# Reshaping an antibody against a phage tail assembly protein

The target is a phage tail assembly protein from *Klebsiella pneumoniae*. Its binding site is mostly helical, with charged side chains scattered around hydrophobic patches.

Target sequence: MTESKTIPGNTAEIKLDFPFTTLGGVEISTVTMRSPTVRDRLINLKSNKPESDATLDLIANLCGLEASDLMNMEVSDYFLLEKQFNVFLLPLAKRAKVK

Starting antibody Fv: VH: QVQLKQSGPGLVQPSQSLSITCTVSGFPLDFYNVHWVRQSPGKGLEWLGVIEFYGDTEYNTPFTSRLSINKDNSKSQVFFKMNSLQSNDTAIYYCARDYLFNPGVLLYWGQGTLVTVSA VL: DILLTQSPVILSVSPGERVSFSCRASQSVFGELHWYQQRTNGSPRLLIKYESTLVSGIPSRFSGSGSGTDFTLSINSVESEDIADYYCQQSISYPLTFGAGTKLELK

Folding the sequences together gives this model.
Amino acid sequence: MTESKTIPGNTAEIKLDFPFTTLGGVEISTVTMRSPTVRDRLINLKSNKPESDATLDLIANLCGLEASDLMNMEVSDYFLLEKQFNVFLLPLAKRAKVK
Amino acid sequence: QVQLKQSGPGLVQPSQSLSITCTVSGFPLDFYNVHWVRQSPGKGLEWLGVIEFYGDTEYNTPFTSRLSINKDNSKSQVFFKMNSLQSNDTAIYYCARDYLFNPGVLLYWGQGTLVTVSA
Amino acid sequence: DILLTQSPVILSVSPGERVSFSCRASQSVFGELHWYQQRTNGSPRLLIKYESTLVSGIPSRFSGSGSGTDFTLSINSVESEDIADYYCQQSISYPLTFGAGTKLELK
Repeated sequence: MTESKTIPGNTAEIKLDFPFTTLGGVEISTVTMRSPTVRDRLINLKSNKPESDATLDLIANLCGLEASDLMNMEVSDYFLLEKQFNVFLLPLAKRAKVK
Repeated sequence: QVQLKQSGPGLVQPSQSLSITCTVSGFPLDFYNVHWVRQSPGKGLEWLGVIEFYGDTEYNTPFTSRLSINKDNSKSQVFFKMNSLQSNDTAIYYCARDYLFNPGVLLYWGQGTLVTVSA
Repeated sequence: DILLTQSPVILSVSPGERVSFSCRASQSVFGELHWYQQRTNGSPRLLIKYESTLVSGIPSRFSGSGSGTDFTLSINSVESEDIADYYCQQSISYPLTFGAGTKLELK
């Protein structure tokens, strides 16, 4: 049903099965995630938050959203975002093998 | 509530194989790397290898000929096998999970499996 | 392989004292130096990542610092629960390597 679409360069689009509304009232049915940079890694590795909170902050930032916006997503859609993040961490040659 | 729980034998005869299963919970195994580290009086803490979230492995050079790490993501299990054990392989063996974005930083550890290789 | 040399082998202190643990790397690790605590019969517990970042849930009396190849873990007021072995570890390259440890004990 949903699929991630990798745009040339460093972004991907993720179509959600269960659109949601942000706290600011914006309806989201497709999330655009940018590929993480070295700066994103440095911010994450220096976080002293619990790992789960730091991961949520990272995913939200890569999506141009707030962590609080993601808290109300259907969990299956949130896992699509985490899956896309993991794809960005793979060597380019291995990305076609990710389910 | 991330947990890594280890099972496997405590006493092993010389030249036999060691098998340890690390059963994980609280995270999907296909999203995280799992490392193996042993601790002995002679060599202290010694990294043995890793199975990466996408399934590839890396082994510390002295162990490449006798160490095999595999996993089953659907069962949340990582399998450690080391062949041809000798007395200097007596140690506590740990599985440990890192931070995905920060590989090699070992945040969660199993309880350890004491392995004694009889003389 | 990157060698991590910890000193001293044993630190003997009274509760409330400040203590420092030294770790020296055989080459630059580019800040990828981490500290673990291990109590008797326990598994290693991550305290500090990347020289100085305190891990969530670790008491603020622990701190870390480093420069080049020289790294320090400090406890600013030792409590009895801090009695343990302490290890440094680098993650810049495989194989991951650990120091031999420093034992903290009560006088």

Numbering runs sequentially along each chain. Antibody residues are marked VH or VL, and all others belong to the target. Every structure and every shift in binding here is a computational prediction, unconfirmed by experiment. Each mutant is compared with the baseline, the best design so far.

## VH tyrosine 32 to phenylalanine

The predicted effect is neutral, so the starting design remains the baseline. Either ring only grazes Glu51, which suggests that the hydroxyl contributes little in this setting.

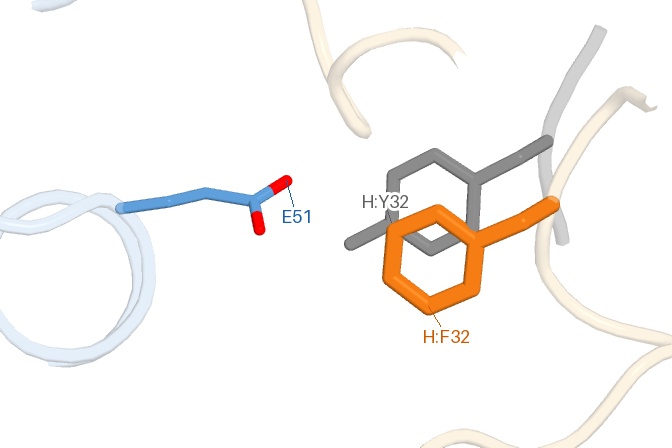
VH tyrosine 32 to phenylalanine beside Glu51, with the old side chain gray, the new one orange and target residues blue. In every panel, a dashed line is a polar contact in that particular model; the text follows the consensus of the predictions, so the two can differ.

## VL glutamate 32 to tyrosine

This mutant is predicted to bind more weakly. Glutamate forms a salt bridge with Arg41, whereas tyrosine offers an uncharged hydrogen bond, probably a poorer match for the positive arginine.

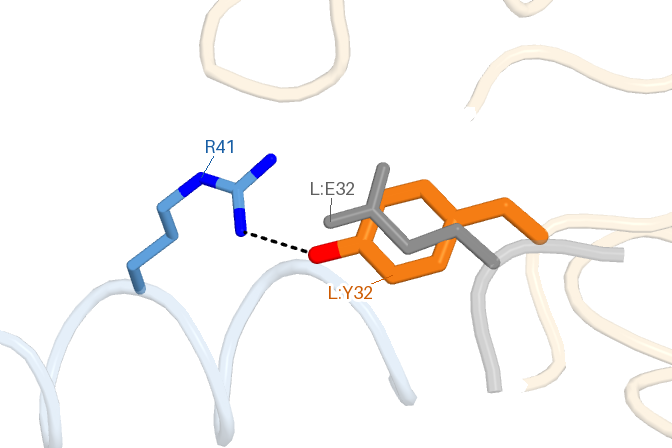
VL glutamate 32 to tyrosine, with Arg41.

## VH phenylalanine 31 to isoleucine

The swap is expected to help, and it enters the baseline. Phenylalanine rests against Glu82 and Asn86. Isoleucine nestles among Phe79, Glu82 and Lys83, while its backbone hydrogen-bonds to Asn86.

The smaller, branched side chain seems to let the whole loop settle: VH Asp30 gains a salt bridge to Lys83, and VH Tyr32 a hydrogen bond to Glu82. These gains apparently outweigh losses that include the bridge from VH Asp56 to Lys94.

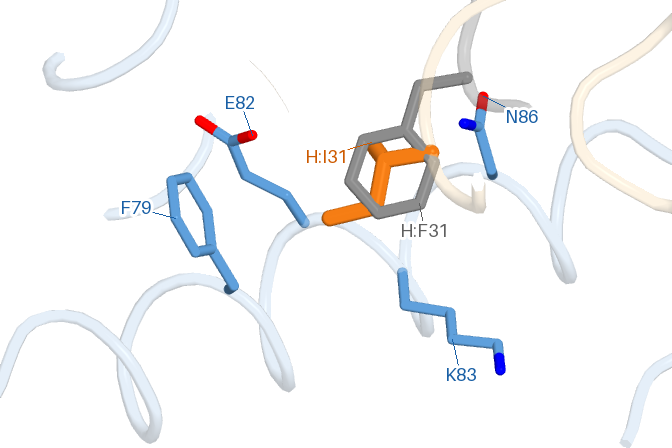
VH phenylalanine 31 to isoleucine, with Phe79, Glu82, Lys83 and Asn86.

## VH arginine 97 to glutamine

Here the predicted effect is negative. Arginine pairs with Glu51, but the shorter, neutral glutamine finds no lasting partner. VL Lys49 picks up a salt bridge to Glu51, which appears not to compensate, and VL Glu32 loses its bridge to Arg41.

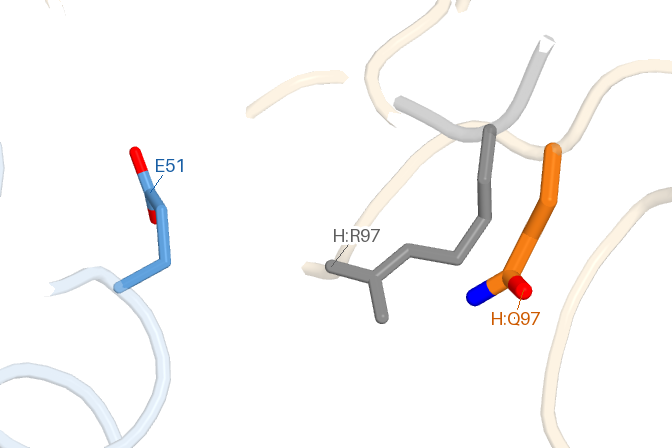
VH arginine 97 to glutamine, with Glu51.

## VH tyrosine 32 to leucine and VH tyrosine 54 to phenylalanine

Together these swaps are expected to hurt. Leucine gives up the hydrogen bond to Glu82, while phenylalanine keeps Leu90 and Val98 and adds Lys97. The missing bond is a plausible cause, though neither swap is tested alone.

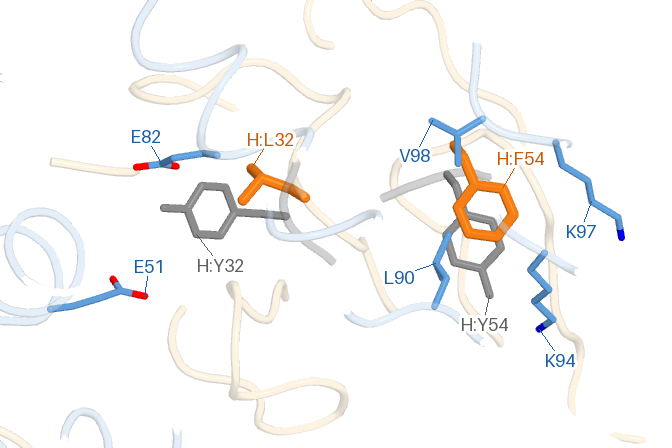
VH tyrosine 32 to leucine and VH tyrosine 54 to phenylalanine, with Glu51, Glu82, Leu90, Lys94, Lys97 and Val98.

## VH phenylalanine 101 to glycine

The mutant is predicted to bind more tightly and becomes the baseline. Phenylalanine lies against a broad patch including Pro36, Arg41, Asn44, Leu58, Phe85 and Leu89. Glycine makes only a backbone hydrogen bond to Arg41, while neighboring VH Leu100 gains a backbone bond to Glu51.

Losing so much packing would normally be costly, so contacts alone explain this poorly. Perhaps glycine relieves crowding or backbone strain in the loop.

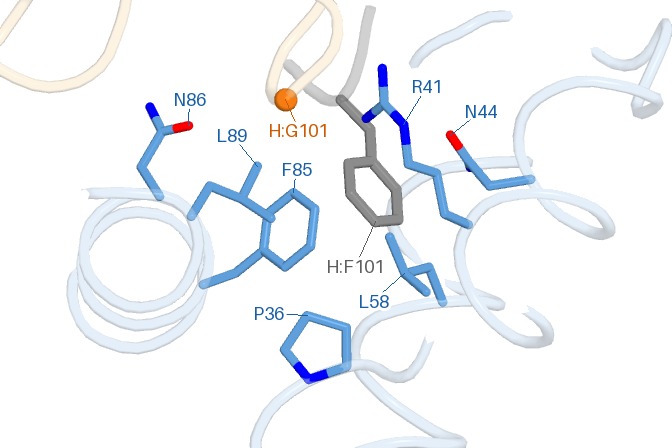
VH phenylalanine 101 to glycine, with Pro36, Arg41, Asn44, Leu58, Phe85 and Leu89.

## VH tyrosine 54 to tryptophan

Weaker binding is predicted. Both rings lean on Leu90 and Val98, and VH Gly101 even gains a backbone hydrogen bond to Asn86. The contacts leave the decline unexplained.

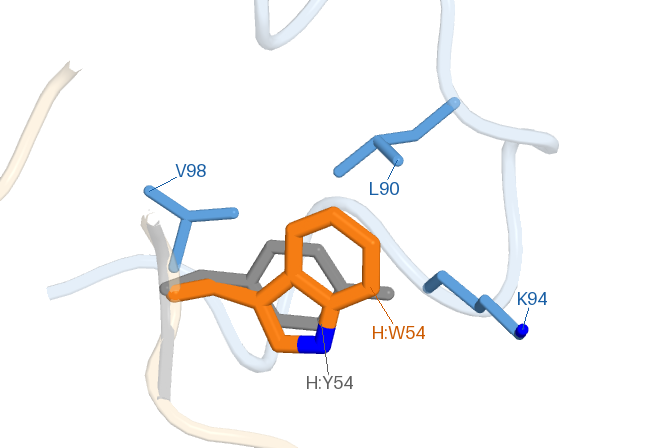
VH tyrosine 54 to tryptophan, with Leu90, Lys94 and Val98.

## VH aspartate 56 to glutamine and VL serine 56 to valine

The pair has a negative predicted effect. In this baseline the aspartate forms a salt bridge with Lys97, which glutamine merely touches. Valine meets the target's Lys49 and Pro50 just as serine does, so the lost charge is the likelier, though unproven, cause.

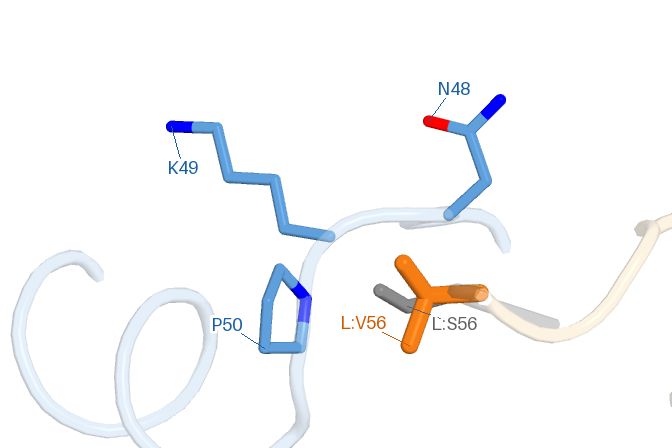
VL serine 56 to valine, with the target's Asn48, Lys49 and Pro50.

## VL leucine 54 to isoleucine

Predicted binding is essentially unchanged, and the baseline stands. Both isomers only brush Asn48, so moving the branch point probably matters little to the target.

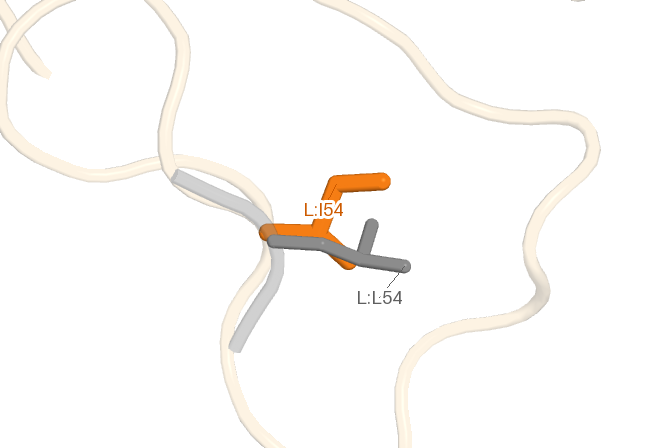
VL leucine 54 to isoleucine, with no target residue near enough to draw.

## VL serine 56 to tyrosine

This swap is expected neither to help nor to hurt, and it is not kept. Tyrosine sits against the target's Lys49 and Pro50, like serine. There seems to be room for a ring but little reward.

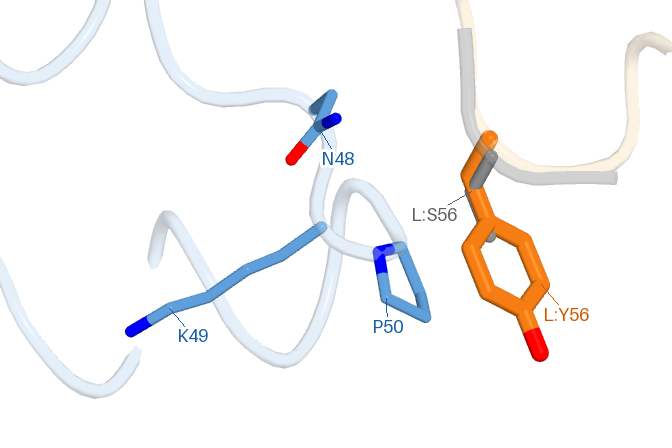
VL serine 56 to tyrosine, with the target's Asn48, Lys49 and Pro50.

## VL threonine 53 to valine

The mutant is predicted to bind about as well as the baseline, so threonine stays. These similarly shaped residues both contact Lys46 and Asn48, suggesting that the hydroxyl is dispensable.

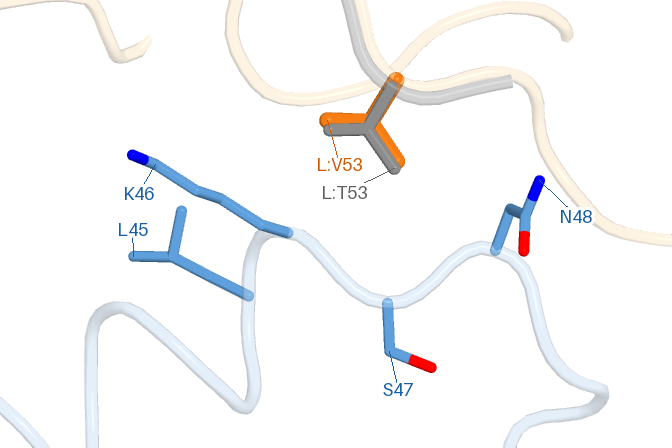
VL threonine 53 to valine, with Leu45, Lys46, Ser47 and Asn48.

## VH arginine 97 to serine

The predicted effect is strongly negative. Serine cannot replace the salt bridge to Glu51, and that glutamate also loses its hydrogen bond to the VH Leu100 backbone and its contact with VH Leu107. Arginine may therefore organize a whole cluster of interactions.

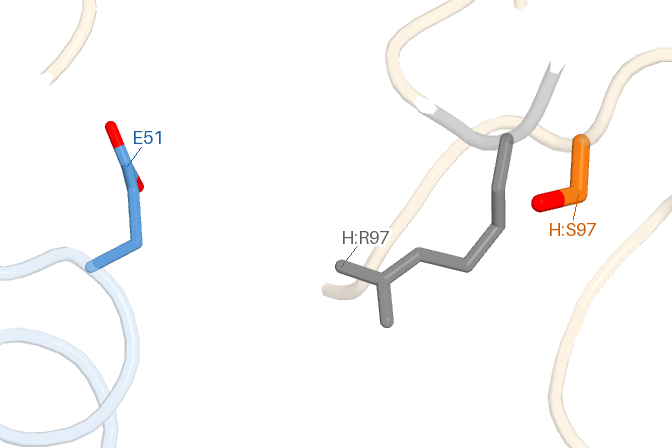
VH arginine 97 to serine, with Glu51.

## VH proline 28 to aspartate and VH arginine 97 to histidine

This mutant is predicted to bind far more weakly. Proline's nonpolar ring rests on Phe79, which the charged aspartate hardly reaches. Histidine, shorter than arginine and mostly neutral, drops the Glu51 salt bridge. That echoes the other swaps of VH Arg97, although both changes may contribute.

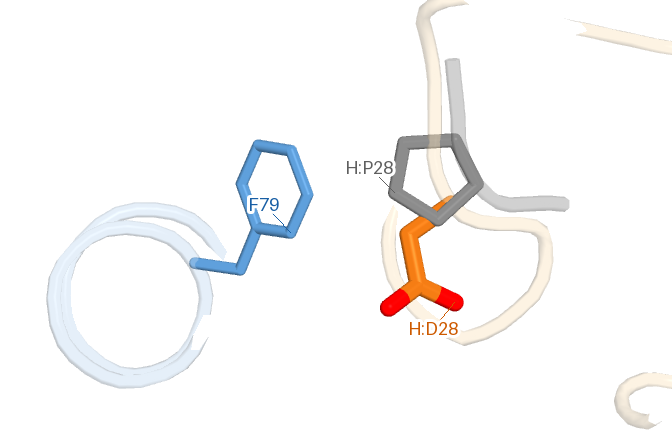
VH proline 28 to aspartate, with Phe79.

## VH glycine 101 to arginine and VL serine 56 to asparagine

The combination is expected to hurt badly. Asparagine preserves serine's contacts. Arginine hydrogen-bonds to Asn44 and Thr55 and reaches Ala54, Leu58 and Phe85, but the loop's backbone bonds to Arg41 and Glu51 disappear. Pushing a charge into this partly hydrophobic patch may cost more than the new contacts return.

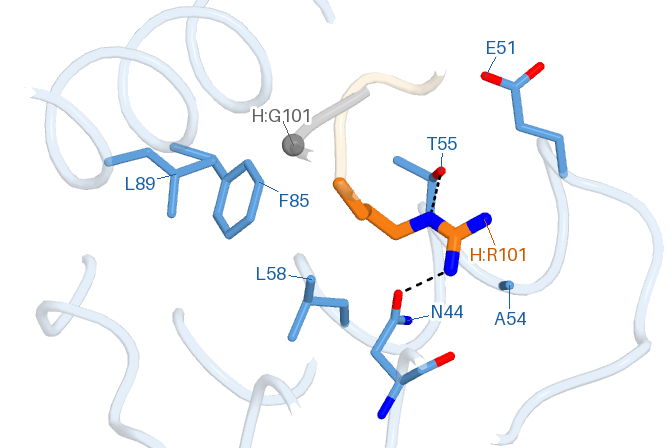
VH glycine 101 to arginine, with Asn44, Glu51, Ala54, Thr55, Leu58 and Phe85.

## VH phenylalanine 53 to tryptophan and VH asparagine 102 to glutamine

The predicted effect is positive, and both swaps join the baseline. Tryptophan keeps phenylalanine's contacts with Asn86, Leu90 and Val98 and extends to Lys83 and Val87. Where asparagine only skims the surface, the longer glutamine hydrogen-bonds to Asn44 and lies against Leu45. VH Tyr54 also gains a hydrogen bond to Lys94. Extra reach could help at either position, so the credit cannot be divided.

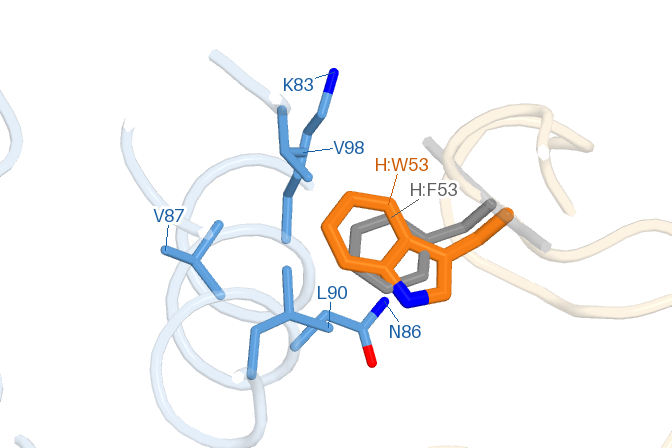
VH phenylalanine 53 to tryptophan, with Lys83, Asn86, Val87, Leu90 and Val98.

## VH glycine 101 to serine and VL threonine 53 to lysine

Binding is predicted to weaken, so neither swap is kept. Serine touches Phe85 but lacks glycine's backbone bond to Arg41. Lysine adds hydrogen bonds to Asn48 and the Lys46 backbone, while VL Lys49 loses its bond to the Leu45 backbone. The lost bonds may matter more than the new ones, and either swap could be responsible.

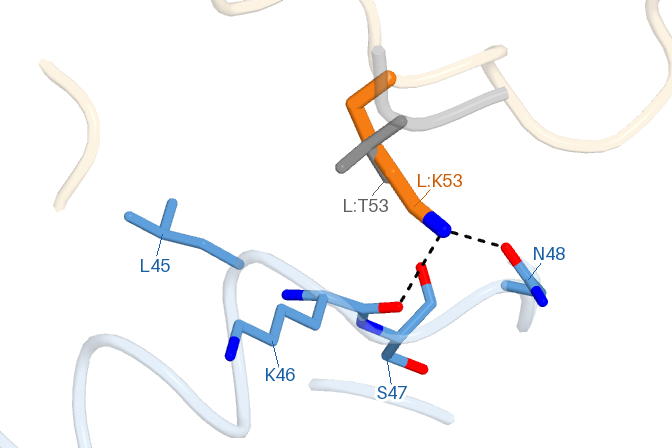
VL threonine 53 to lysine, with Leu45, Lys46, Ser47 and Asn48.

## The final design

The best design is predicted to bind far more tightly than the start. Its swaps all lie in VH: phenylalanine 31 to isoleucine, phenylalanine 53 to tryptophan, phenylalanine 101 to glycine and asparagine 102 to glutamine.

Final Fv: VH: QVQLKQSGPGLVQPSQSLSITCTVSGFPLDIYNVHWVRQSPGKGLEWLGVIEWYGDTEYNTPFTSRLSINKDNSKSQVFFKMNSLQSNDTAIYYCARDYLGQPGVLLYWGQGTLVTVSA VL: DILLTQSPVILSVSPGERVSFSCRASQSVFGELHWYQQRTNGSPRLLIKYESTLVSGIPSRFSGSGSGTDFTLSINSVESEDIADYYCQQSISYPLTFGAGTKLELK

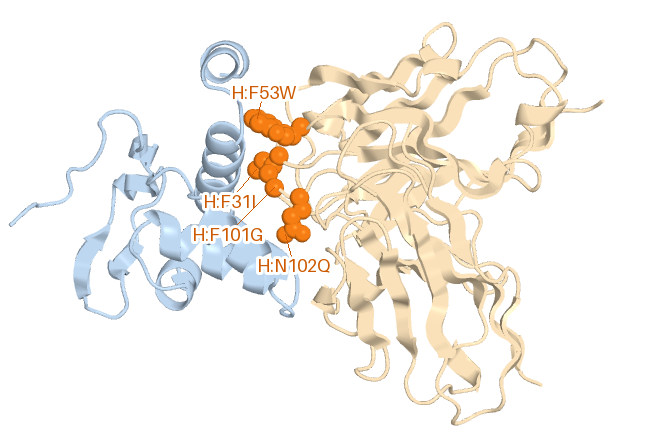
The final complex, with the target pale blue, the antibody pale orange and the changed side chains as orange spheres.

## What this target wants

Above all, the predictions favor a long, positive side chain facing Glu51. VH Arg97 supplies it, with VH Tyr99 and VH Leu107 alongside. Around Phe79, Glu82 and Lys83, they favor compact nonpolar residues, VH Pro28 and VH Ile31, next to the polar partners VH Asp30 and VH Tyr32.

Near Leu90 and Val98, the preferred design has aromatic VH Trp53 and VH Tyr54, with acidic VH Asp56 pairing with a target lysine. Near Arg41 and Asn44, it has flexible VH Gly101 and hydrogen-bonding VH Gln102.

The predictions argue against removing charges that form salt bridges, placing bulk at VH position 101, or enlarging VH Tyr54 to tryptophan. VL positions 53, 54 and 56 tolerate the single swaps tried, but none brings a predicted gain.